Nanobody variants against an ABC transporter substrate-binding protein

The target was an ABC transporter substrate-binding protein, or possibly one domain of it, with this sequence: MKKATLILLFCCAQSFAHPHSWIEMNTYIQGNEQEITSLYMVWEFDAMTTAYMLDGEDRSDPTMLKRLANSIAENMLGHHYFTYFYQDENPIKYRKAIDPDLTLKRGKATLRFDLPLAKPVPLNSDNLKLLIFDPTYYVDMSWNSATAIHLSDNMACNIRLEKPNPTPEQMAYAMALPIDADPDEALGQLFTETVYIDCHYNE

The binder was a 116-residue nanobody (VHH), which started as: EVQLVESGGGLVQPGRSLTLSCAASGFTVIGALMGWYRQAPGKQRELVAAIFRRHTAYADSVKGRFTISRDNAKNSIYLQMNSLRPEDTALYYCAARDVPTKETYWGQGTQVTVSS

Predicted complex (target, then binder):
Amino acid sequence: MKKATLILLFCCAQSFAHPHSWIEMNTYIQGNEQEITSLYMVWEFDAMTTAYMLDGEDRSDPTMLKRLANSIAENMLGHHYFTYFYQDENPIKYRKAIDPDLTLKRGKATLRFDLPLAKPVPLNSDNLKLLIFDPTYYVDMSWNSATAIHLSDNMACNIRLEKPNPTPEQMAYAMALPIDADPDEALGQLFTETVYIDCHYNE
Amino acid sequence: EVQLVESGGGLVQPGRSLTLSCAASGFTVIGALMGWYRQAPGKQRELVAAIFRRHTAYADSVKGRFTISRDNAKNSIYLQMNSLRPEDTALYYCAARDVPTKETYWGQGTQVTVSS
């Protein structure tokens, strides 16, 4: 039986024959009037990636999607769930994903999971930012607009989604990187969307 | 074996249009940072246009006149060049950086000459 397809998408050039992978994201910032407690993730895969994920699976098995969701979540643990959350440039730590779930609709899989923070983050924290991306850039992970970032009721937060707009000089720099250079800040920073979160206590 | 094969160059009058093509083999353009460069005699090679996923970038000298595009089914990129000027005369190169493998590839170039 084939292991979870997502490993191949994030790990290996041998999945290179697979079409470019796309994830449309919705992110729910969960908490209350005083603090953020978790990030609830909703990731919709494109139809071709979905077909690849299901290849070799028994679709008549009613447990198949749950087993695949659990396998995907376990594989993502080693990659920080592709999630980078910061307060004043300091990493905010989170715990293992809980309740992973995978559903199919109109040929597209949607992965859902809860990503609890190790410690709640106060709403009056300065300079909160969130990035979700594949460091290899094989998978294109994107929020359609700022409305794809959702707040719990009674959270007094402003959301700003900054989409990358690389200059010709930055694109030329990325093209010229040596083969043995790290996938560096130029590639990671140039093509990655950033969510800025500015919260206050509800008054 | 990776190859980039440019075509579509030629001699055109100022104000006319030309479409350059770059066919890739040995890798998938969909996962690559692809670009068009040009080099005029006595000048340094410069980036003209680049495409990665949904992002494009253009040199200031060509904005509004040139358009880069990608056809995933044909594993190719294109450069639509409109309102050509004599200063666009150059050898045009296709370049690719396959981001997952980090390999960089260059074509041999196609000549574009804009003159009366």
């Amino acid at each position: 039986m084939k292991k979870a397809t997502l490993i191949l998408l994030f790990c290996c050039a041998q999945s290179f024959a697979h079409p470019h992978s796309w994830i449309e994201m919705n992110t729910y910032i969960q908490g209350n009037e005083q603090e953020i407690t978790s990030l609830y993730m909703v990731w919709e895969f494109d139809a071709m990636t979905t077909a690849y994920m299901l290849d070799g699976e028994d679709r008549s098995d009613p447990t198949m999607l749950k087993r695949l969701a659990n396998s995907i979540a376990e594989n993502m643990l080693g990659h920080h769930y592709f999630t980078y959350f910061y307060q004043d440039e300091n990493p905010i730590k989170y715990r293992k994903a809980i309740d992973p779930d995978l559903t199919l609709k109109r040929g597209k899989a949607t992965l859902r999971f809860d990503l609890p923070l190790a410690k709640p983050v106060p709403l009056n924290s300065d300079n909160l930012k969130l990035l979700i991306f594949d460091p290899t850039y094989y998978v294109d992970m994107s929020w359609n607009s700022a409305t794809a970032i959702h707040l719990s009721d009674n959270m007094a937060c402003n959301i700003r989604l900054e989409k990358p707009n690389p200059t010709p000089e930055q694109m030329a720099y990325a093209m010229a990187l040596p083969i043995d250079a790290d996938p560096d800040e130029a590639l990671g920073q140039l093509f990655t969307e950033t969510v800025y979160i500015d919260c206050h206590y509800n008054e | 074996e990776v190859q980039l094969v440019e075509s579509g160059g030629g001699l055109v009058q100022p104000g006319r249009s030309l479409t350059l093509s770059c066919a890739a083999s040995g890798f998938t353009v969909i996962g690559a940072l692809m670009g068009w460069y040009r080099q005029a005699p006595g000048k340094q090679r410069e980036l003209v246009a680049a495409i990665f996923r949904r992002h494009t970038a253009y040199a200031d000298s060509v904005k509004g006149r040139f358009t880069i595009s990608r056809d995933n089914a044909k594993n190719s990129i294109y450069l639509q060049m409109n309102s050509l000027r004599p200063e666009d005369t150059a050898l045009y190169y296709c370049a690719a950086r396959d981001v997952p493998t980090k390999e960089t590839y260059w074509g041999q170039g196609t000549q574009v000459t804009v003159s009366s």

Residues are numbered sequentially along each chain, without an antibody numbering scheme. The site on the target included a helical, largely nonpolar stretch from Pro168 to Met175, the following loop with Leu177 and Ile179, and a patch around Tyr137, Asp140 and His20. Nothing here was measured in an experiment: both the structures and the effects on binding were computational predictions. Each variant was made from, and compared with, the best design up to that point, called the working design.

1. The first variant changed isoleucine 30 to asparagine in CDR1, where the isoleucine had rested against the target's His20. Predicted affinity was essentially unchanged, and the mutation was not kept. Asn30 held that contact and added a hydrogen bond to it, while the binder's Lys102 gained one to the backbone of target Ala181. These bonds may only have replaced similar ones to water.

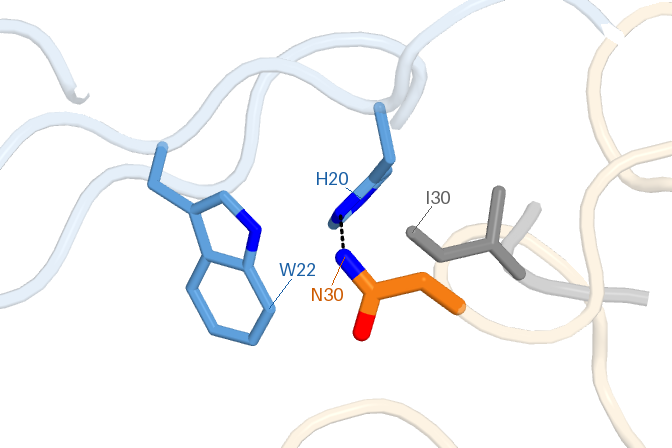
Isoleucine 30 to asparagine, with the old side chain in gray, the new one in orange, and target residues His20 and Trp22 in blue. Here and below, any dashes link polar atoms that lie close in one sampled model; the discussion ignores those that don't recur across predictions.

2. Threonine 28 to isoleucine was paired with arginine 54 to leucine. Thr28, in CDR1, had no lasting target contact, whereas Arg54, in CDR2, touched the target's Trp22, formed a salt bridge with its Asp140 and hydrogen-bonded to its Ser142. The variant was predicted to bind more weakly and was dropped. It could not be placed reliably on the target. Losing the charge pair was a plausible cause, although the two mutations were not separated.

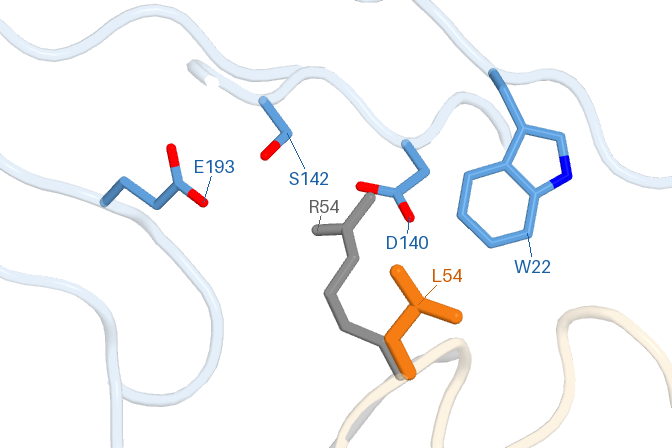
Arginine 54 to leucine, laid onto the earlier design's pose, with target Trp22, Asp140 and Ser142.

3. In CDR3, arginine 97 to tyrosine replaced a residue that lay against target Met175 and Leu177 and hydrogen-bonded to the target backbone at Ala174 and Leu177. Predicted affinity decreased, so the arginine stayed. No dependable pose emerged, but a rigid phenol probably could not reproduce the bonds that arginine donates to backbone carbonyls.

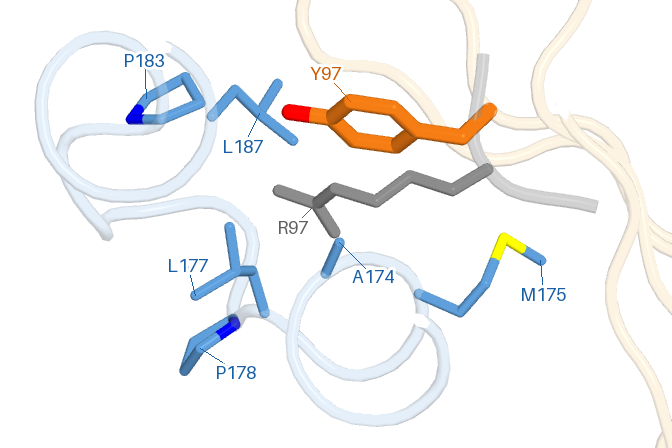
Arginine 97 to tyrosine beside target Ala174, Met175 and Leu177.

4. Alanine 95 to tryptophan altered the base of CDR3, where the alanine's methyl group touched target Met175. The result was a large predicted loss, and the variant was discarded. Its binding geometry was uncertain. Most likely the indole ring was too big for the space, however well a nonpolar group suits methionine.

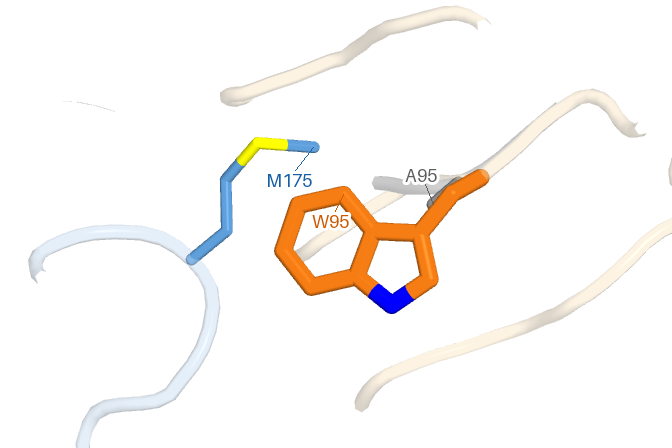
Alanine 95 to tryptophan next to target Met175.

5. Tyrosine 58 to methionine changed a CDR2 residue that only grazed target Pro168. The score scarcely moved, and the working design stood. Met58 made the same marginal contact, suggesting that neither side chain contributed much to the interface.

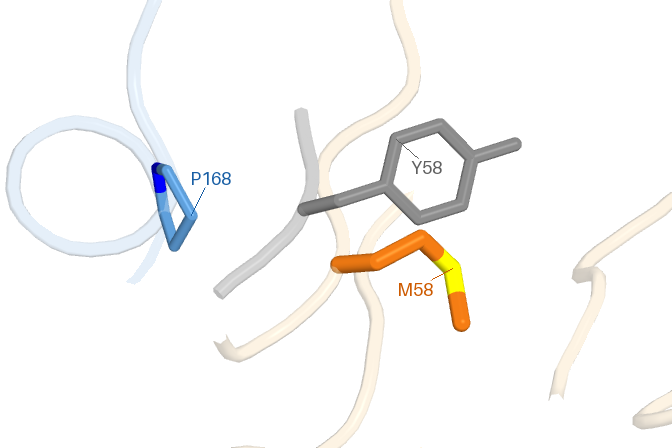
Tyrosine 58 to methionine, shown with target Pro168.

6. Isoleucine 30 to tyrosine put an aromatic ring at the position that met target His20. Predicted binding stayed about level, and isoleucine was retained. Tyr30 lay instead against target Trp22 and Asp140, hydrogen-bonding to the latter. The binder's Asp98 and Lys102 gained hydrogen bonds to target His18 and Ala181, respectively, while its Leu47 and Ala95 lost touch with target Pro168 and Met175. These changes may have cancelled out.

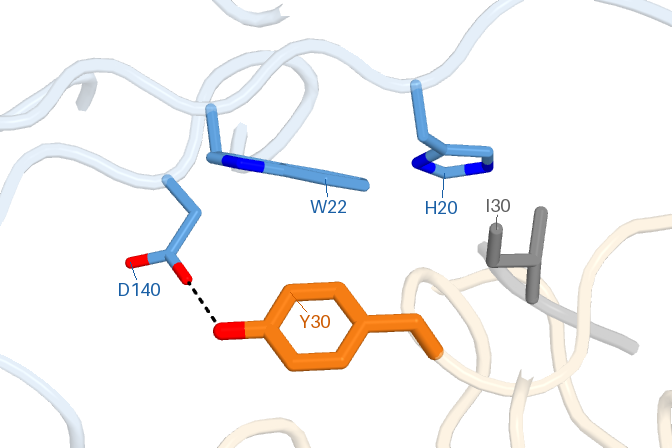
Isoleucine 30 to tyrosine among target His20, Trp22 and Asp140.

7. This variant combined histidine 55 to phenylalanine with arginine 97 to tyrosine. His55, in CDR2, had contacted target Pro164 and Phe191, and Arg97 had bonded to the target backbone. Predicted affinity was about the same, and neither mutation was carried forward. Phe55 additionally reached target Pro166, while Tyr97 touched target Met175 and Leu177 without the hydrogen bonds. The binder's Arg54 lost its bond to target Ser142, and its Ala95 lost contact with target Met175. Since Tyr97 alone had been unfavorable, Phe55 may have compensated for it.

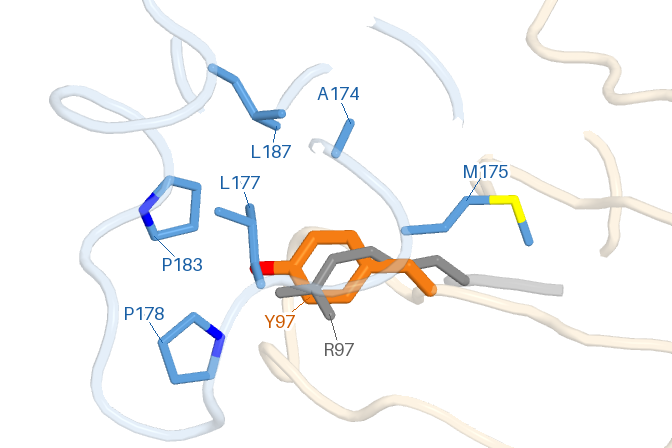
Arginine 97 to tyrosine in the double variant, with target Ala174, Met175 and Leu177.

8. Arginine 54 to tryptophan exchanged the side chain that engaged target Trp22, Asp140 and Ser142. The variant was inferior by the score and was set aside. Its placement was unresolved. Like leucine in variant 2, tryptophan offered the aspartate no positive charge, which pointed to the salt bridge as a useful feature.

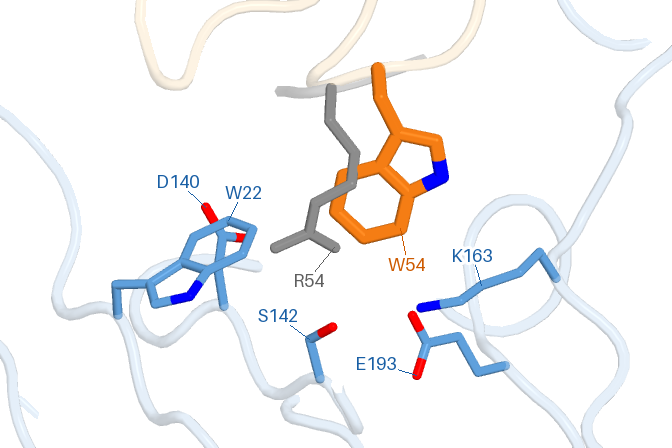
Arginine 54 to tryptophan near target Trp22, Asp140 and Ser142.

9. Alanine 59 to valine enlarged a CDR2 residue that had only just reached target Pro168. Predicted affinity increased, and this variant became the working design. Val59 sat against the proline ring, so its extra methyl groups probably closed a small gap and buried more nonpolar surface.

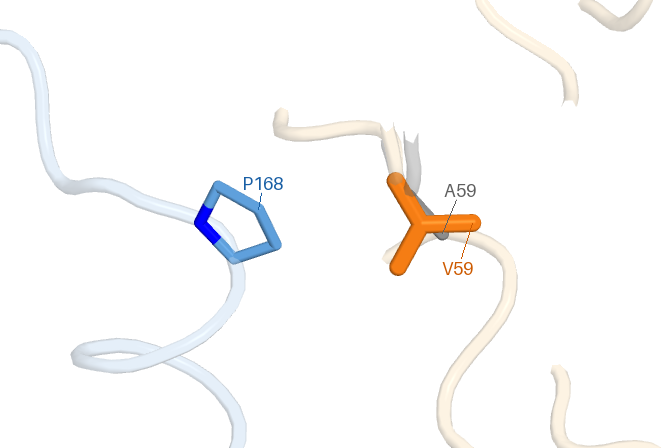
Alanine 59 to valine alongside target Pro168.

10. Arginine 97 to leucine placed an aliphatic side chain where arginine had both touched and hydrogen-bonded to the target segment from Ala174 to Leu177. The mutation was predicted to destabilize the complex and was rejected. Leu97 kept only the contact with target Met175. The binder's Val59, Ala95 and Lys102 also lost contacts, and its Arg54 came close to the like-charged target Lys163. Nonpolar contact alone apparently could not replace the backbone bonds.

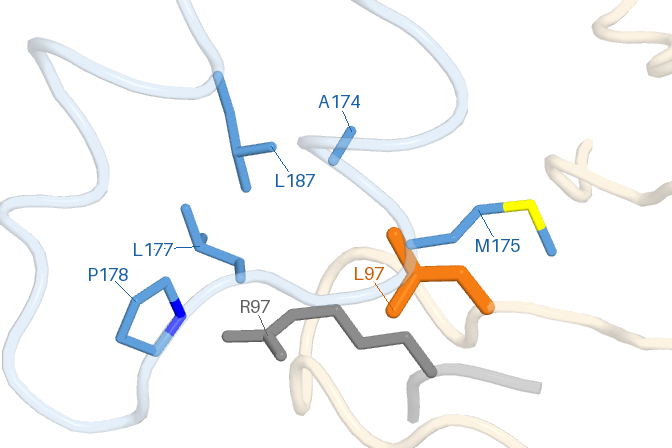
Arginine 97 to leucine with target Ala174, Met175 and Leu177.

11. Glycine 31 to leucine was made together with alanine 57 to asparagine. Gly31, in CDR1, had brushed target His20, and Ala57, in CDR2, had nestled against target Pro168 and Met171. Predicted affinity decreased sharply, and both mutations were dropped. The modelled arrangement was too uncertain to interpret. Either larger side chain could have crowded the interface, and replacing glycine could also have strained CDR1.

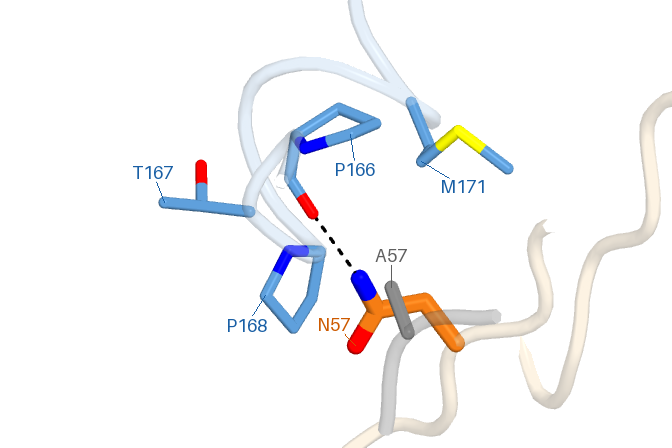
Alanine 57 to asparagine beside target Pro168 and Met171.

12. Isoleucine 30 to serine was accompanied by threonine 101 to lysine. Ile30 had leaned on target His20, while Thr101, in CDR3, had made only faint contact with target Ile179. The pair gave a predicted gain and joined Val59 in the working design. Ser30 still touched the histidine, and Lys101 skimmed target Ser15 and Phe16. These contacts did not explain the gain, and neither mutation could be credited alone.

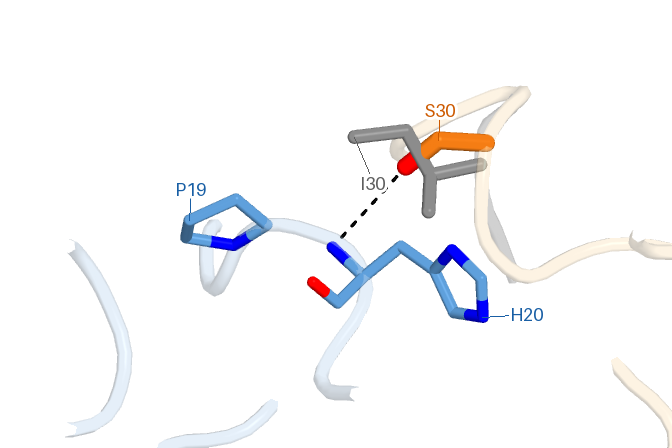
Isoleucine 30 to serine near target Pro19 and His20.

13. Alanine 57 to leucine lengthened the side chain facing target Pro168 and Met171. This variant was predicted to bind far more weakly, so alanine remained. It yielded no trustworthy pose. Leucine matched its neighbors' nonpolar character, leaving size as the likely problem, a reading also consistent with Asn57 in variant 11.

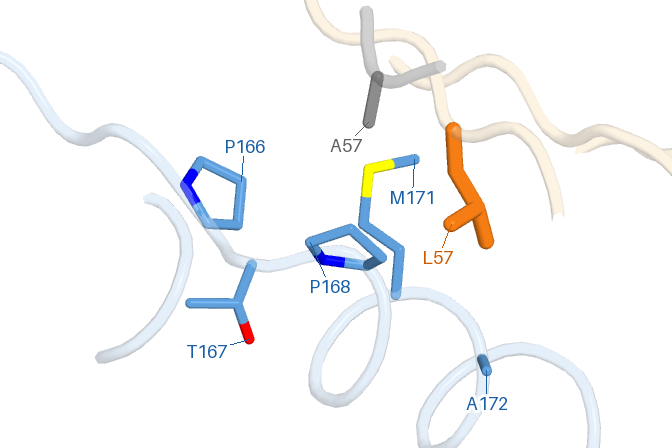
Alanine 57 to leucine with target Pro168, Met171 and Ala172.

14. Histidine 55 to glutamine changed a residue that, in the working design, lay against target Pro164 and Pro166. Predicted affinity increased greatly, and the mutation was carried forward. Gln55 touched the same prolines, so the contacts left the gain unexplained. A flexible, neutral amide may have fitted this surface more easily than the imidazole ring.

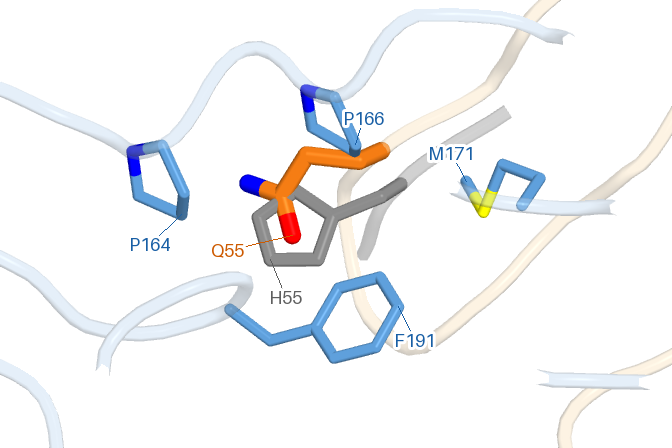
Histidine 55 to glutamine among target Pro164, Pro166, Met171 and Phe191.

15. Arginine 53 to glycine removed a CDR2 side chain that formed a salt bridge with target Asp140 and hydrogen-bonded to the target backbone at Tyr137 and Val139. A large predicted loss followed, and the arginine was kept. Gly53 made no consistent contact, the nanobody shifted on the target, and its Ser30 parted from target His20. The arginine had probably helped to fix the binder's orientation.

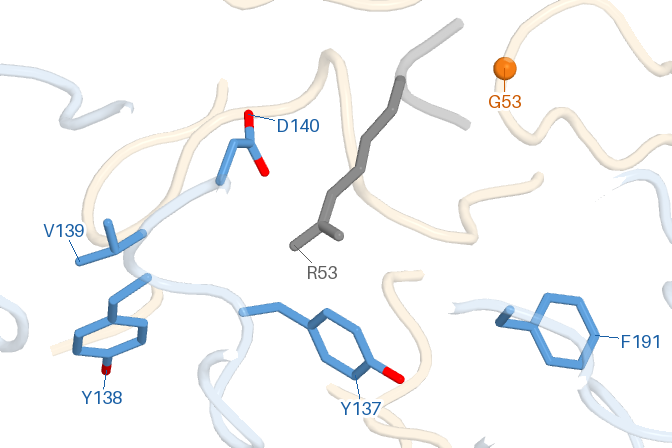
Arginine 53 to glycine beside target Tyr137, Val139 and Asp140.

16. Arginine 97 to tyrosine was tried in the updated working design, where the arginine touched target Met175 and Leu177 and bonded to the backbone of both. It was predicted to destabilize the complex severely and was not adopted. Tyr97 touched the same residues but made neither bond. The binder's Ala95 and Thr104 lost contact with target Met175, although its Lys102 reached target Pro183. The missing backbone bonds were again the likely cause.

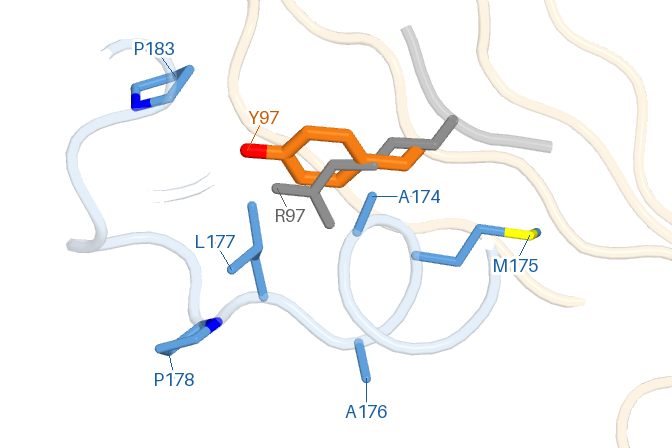
Arginine 97 to tyrosine with the target segment from Ala174 to Pro178 and target Pro183.

17. Lysine 102 to arginine altered a CDR3 residue that rested on target Ile179 and hydrogen-bonded to the backbone of target Ala181. Predicted affinity held steady, and lysine stayed. Arg102 preserved those interactions, added contact with target Ala181 and Pro183, and formed a salt bridge with target Asp182. Meanwhile the binder's Val99 traded target Tyr137 for Pro183. That exchange, or the cost of stripping water from the charges, may have offset the additions.

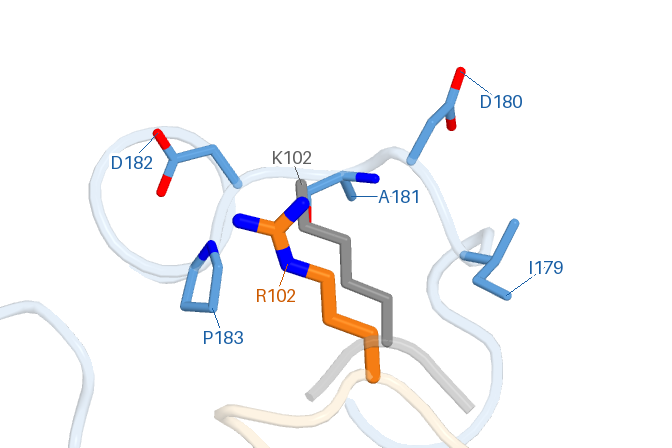
Lysine 102 to arginine along the target segment from Ile179 to Pro183.

The best design overall was variant 14, which carried isoleucine 30 to serine, histidine 55 to glutamine, alanine 59 to valine and threonine 101 to lysine. It was predicted to bind far more tightly than the start, and its interface was modelled with confidence. Its sequence was: EVQLVESGGGLVQPGRSLTLSCAASGFTVSGALMGWYRQAPGKQRELVAAIFRRQTAYVDSVKGRFTISRDNAKNSIYLQMNSLRPEDTALYYCAARDVPKKETYWGQGTQVTVSS

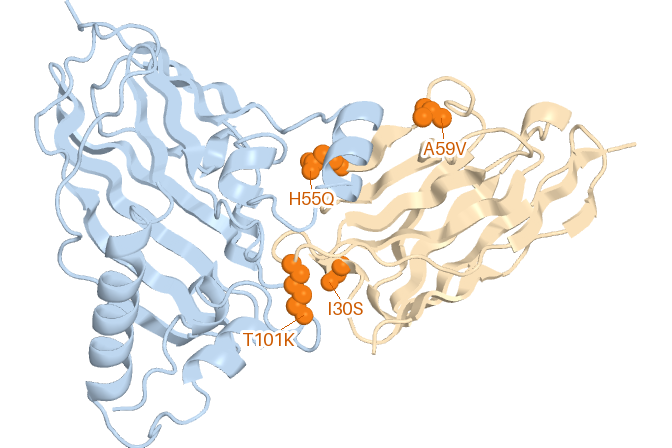
The whole final complex, with the target in pale blue, the binder in pale orange and the side chains that differ from the start as orange spheres.

Taken together, the predictions favored a binder with arginines at positions 53, 54 and 97 and a close nonpolar fit to the target helix. Arg53 and Arg54 paired with target Asp140, while Arg53 and Arg97 bonded to the target backbone. The binder's Leu33, Tyr37, Leu47, Ala50 and Phe52 covered the helix, and its Val99 and Pro100 met target Tyr137 and Tyr138, though none of these was varied. Facing the helix, the predictions preferred alanine at binder positions 57 and 95 and the somewhat larger valine at 59. They also favored glutamine at 55, and serine at 30 together with lysine at 101. The changes to avoid were added bulk at 57 or 95 and removal of any of those arginines. Extra polar contacts from positions 30 and 102 brought no clear predicted gain.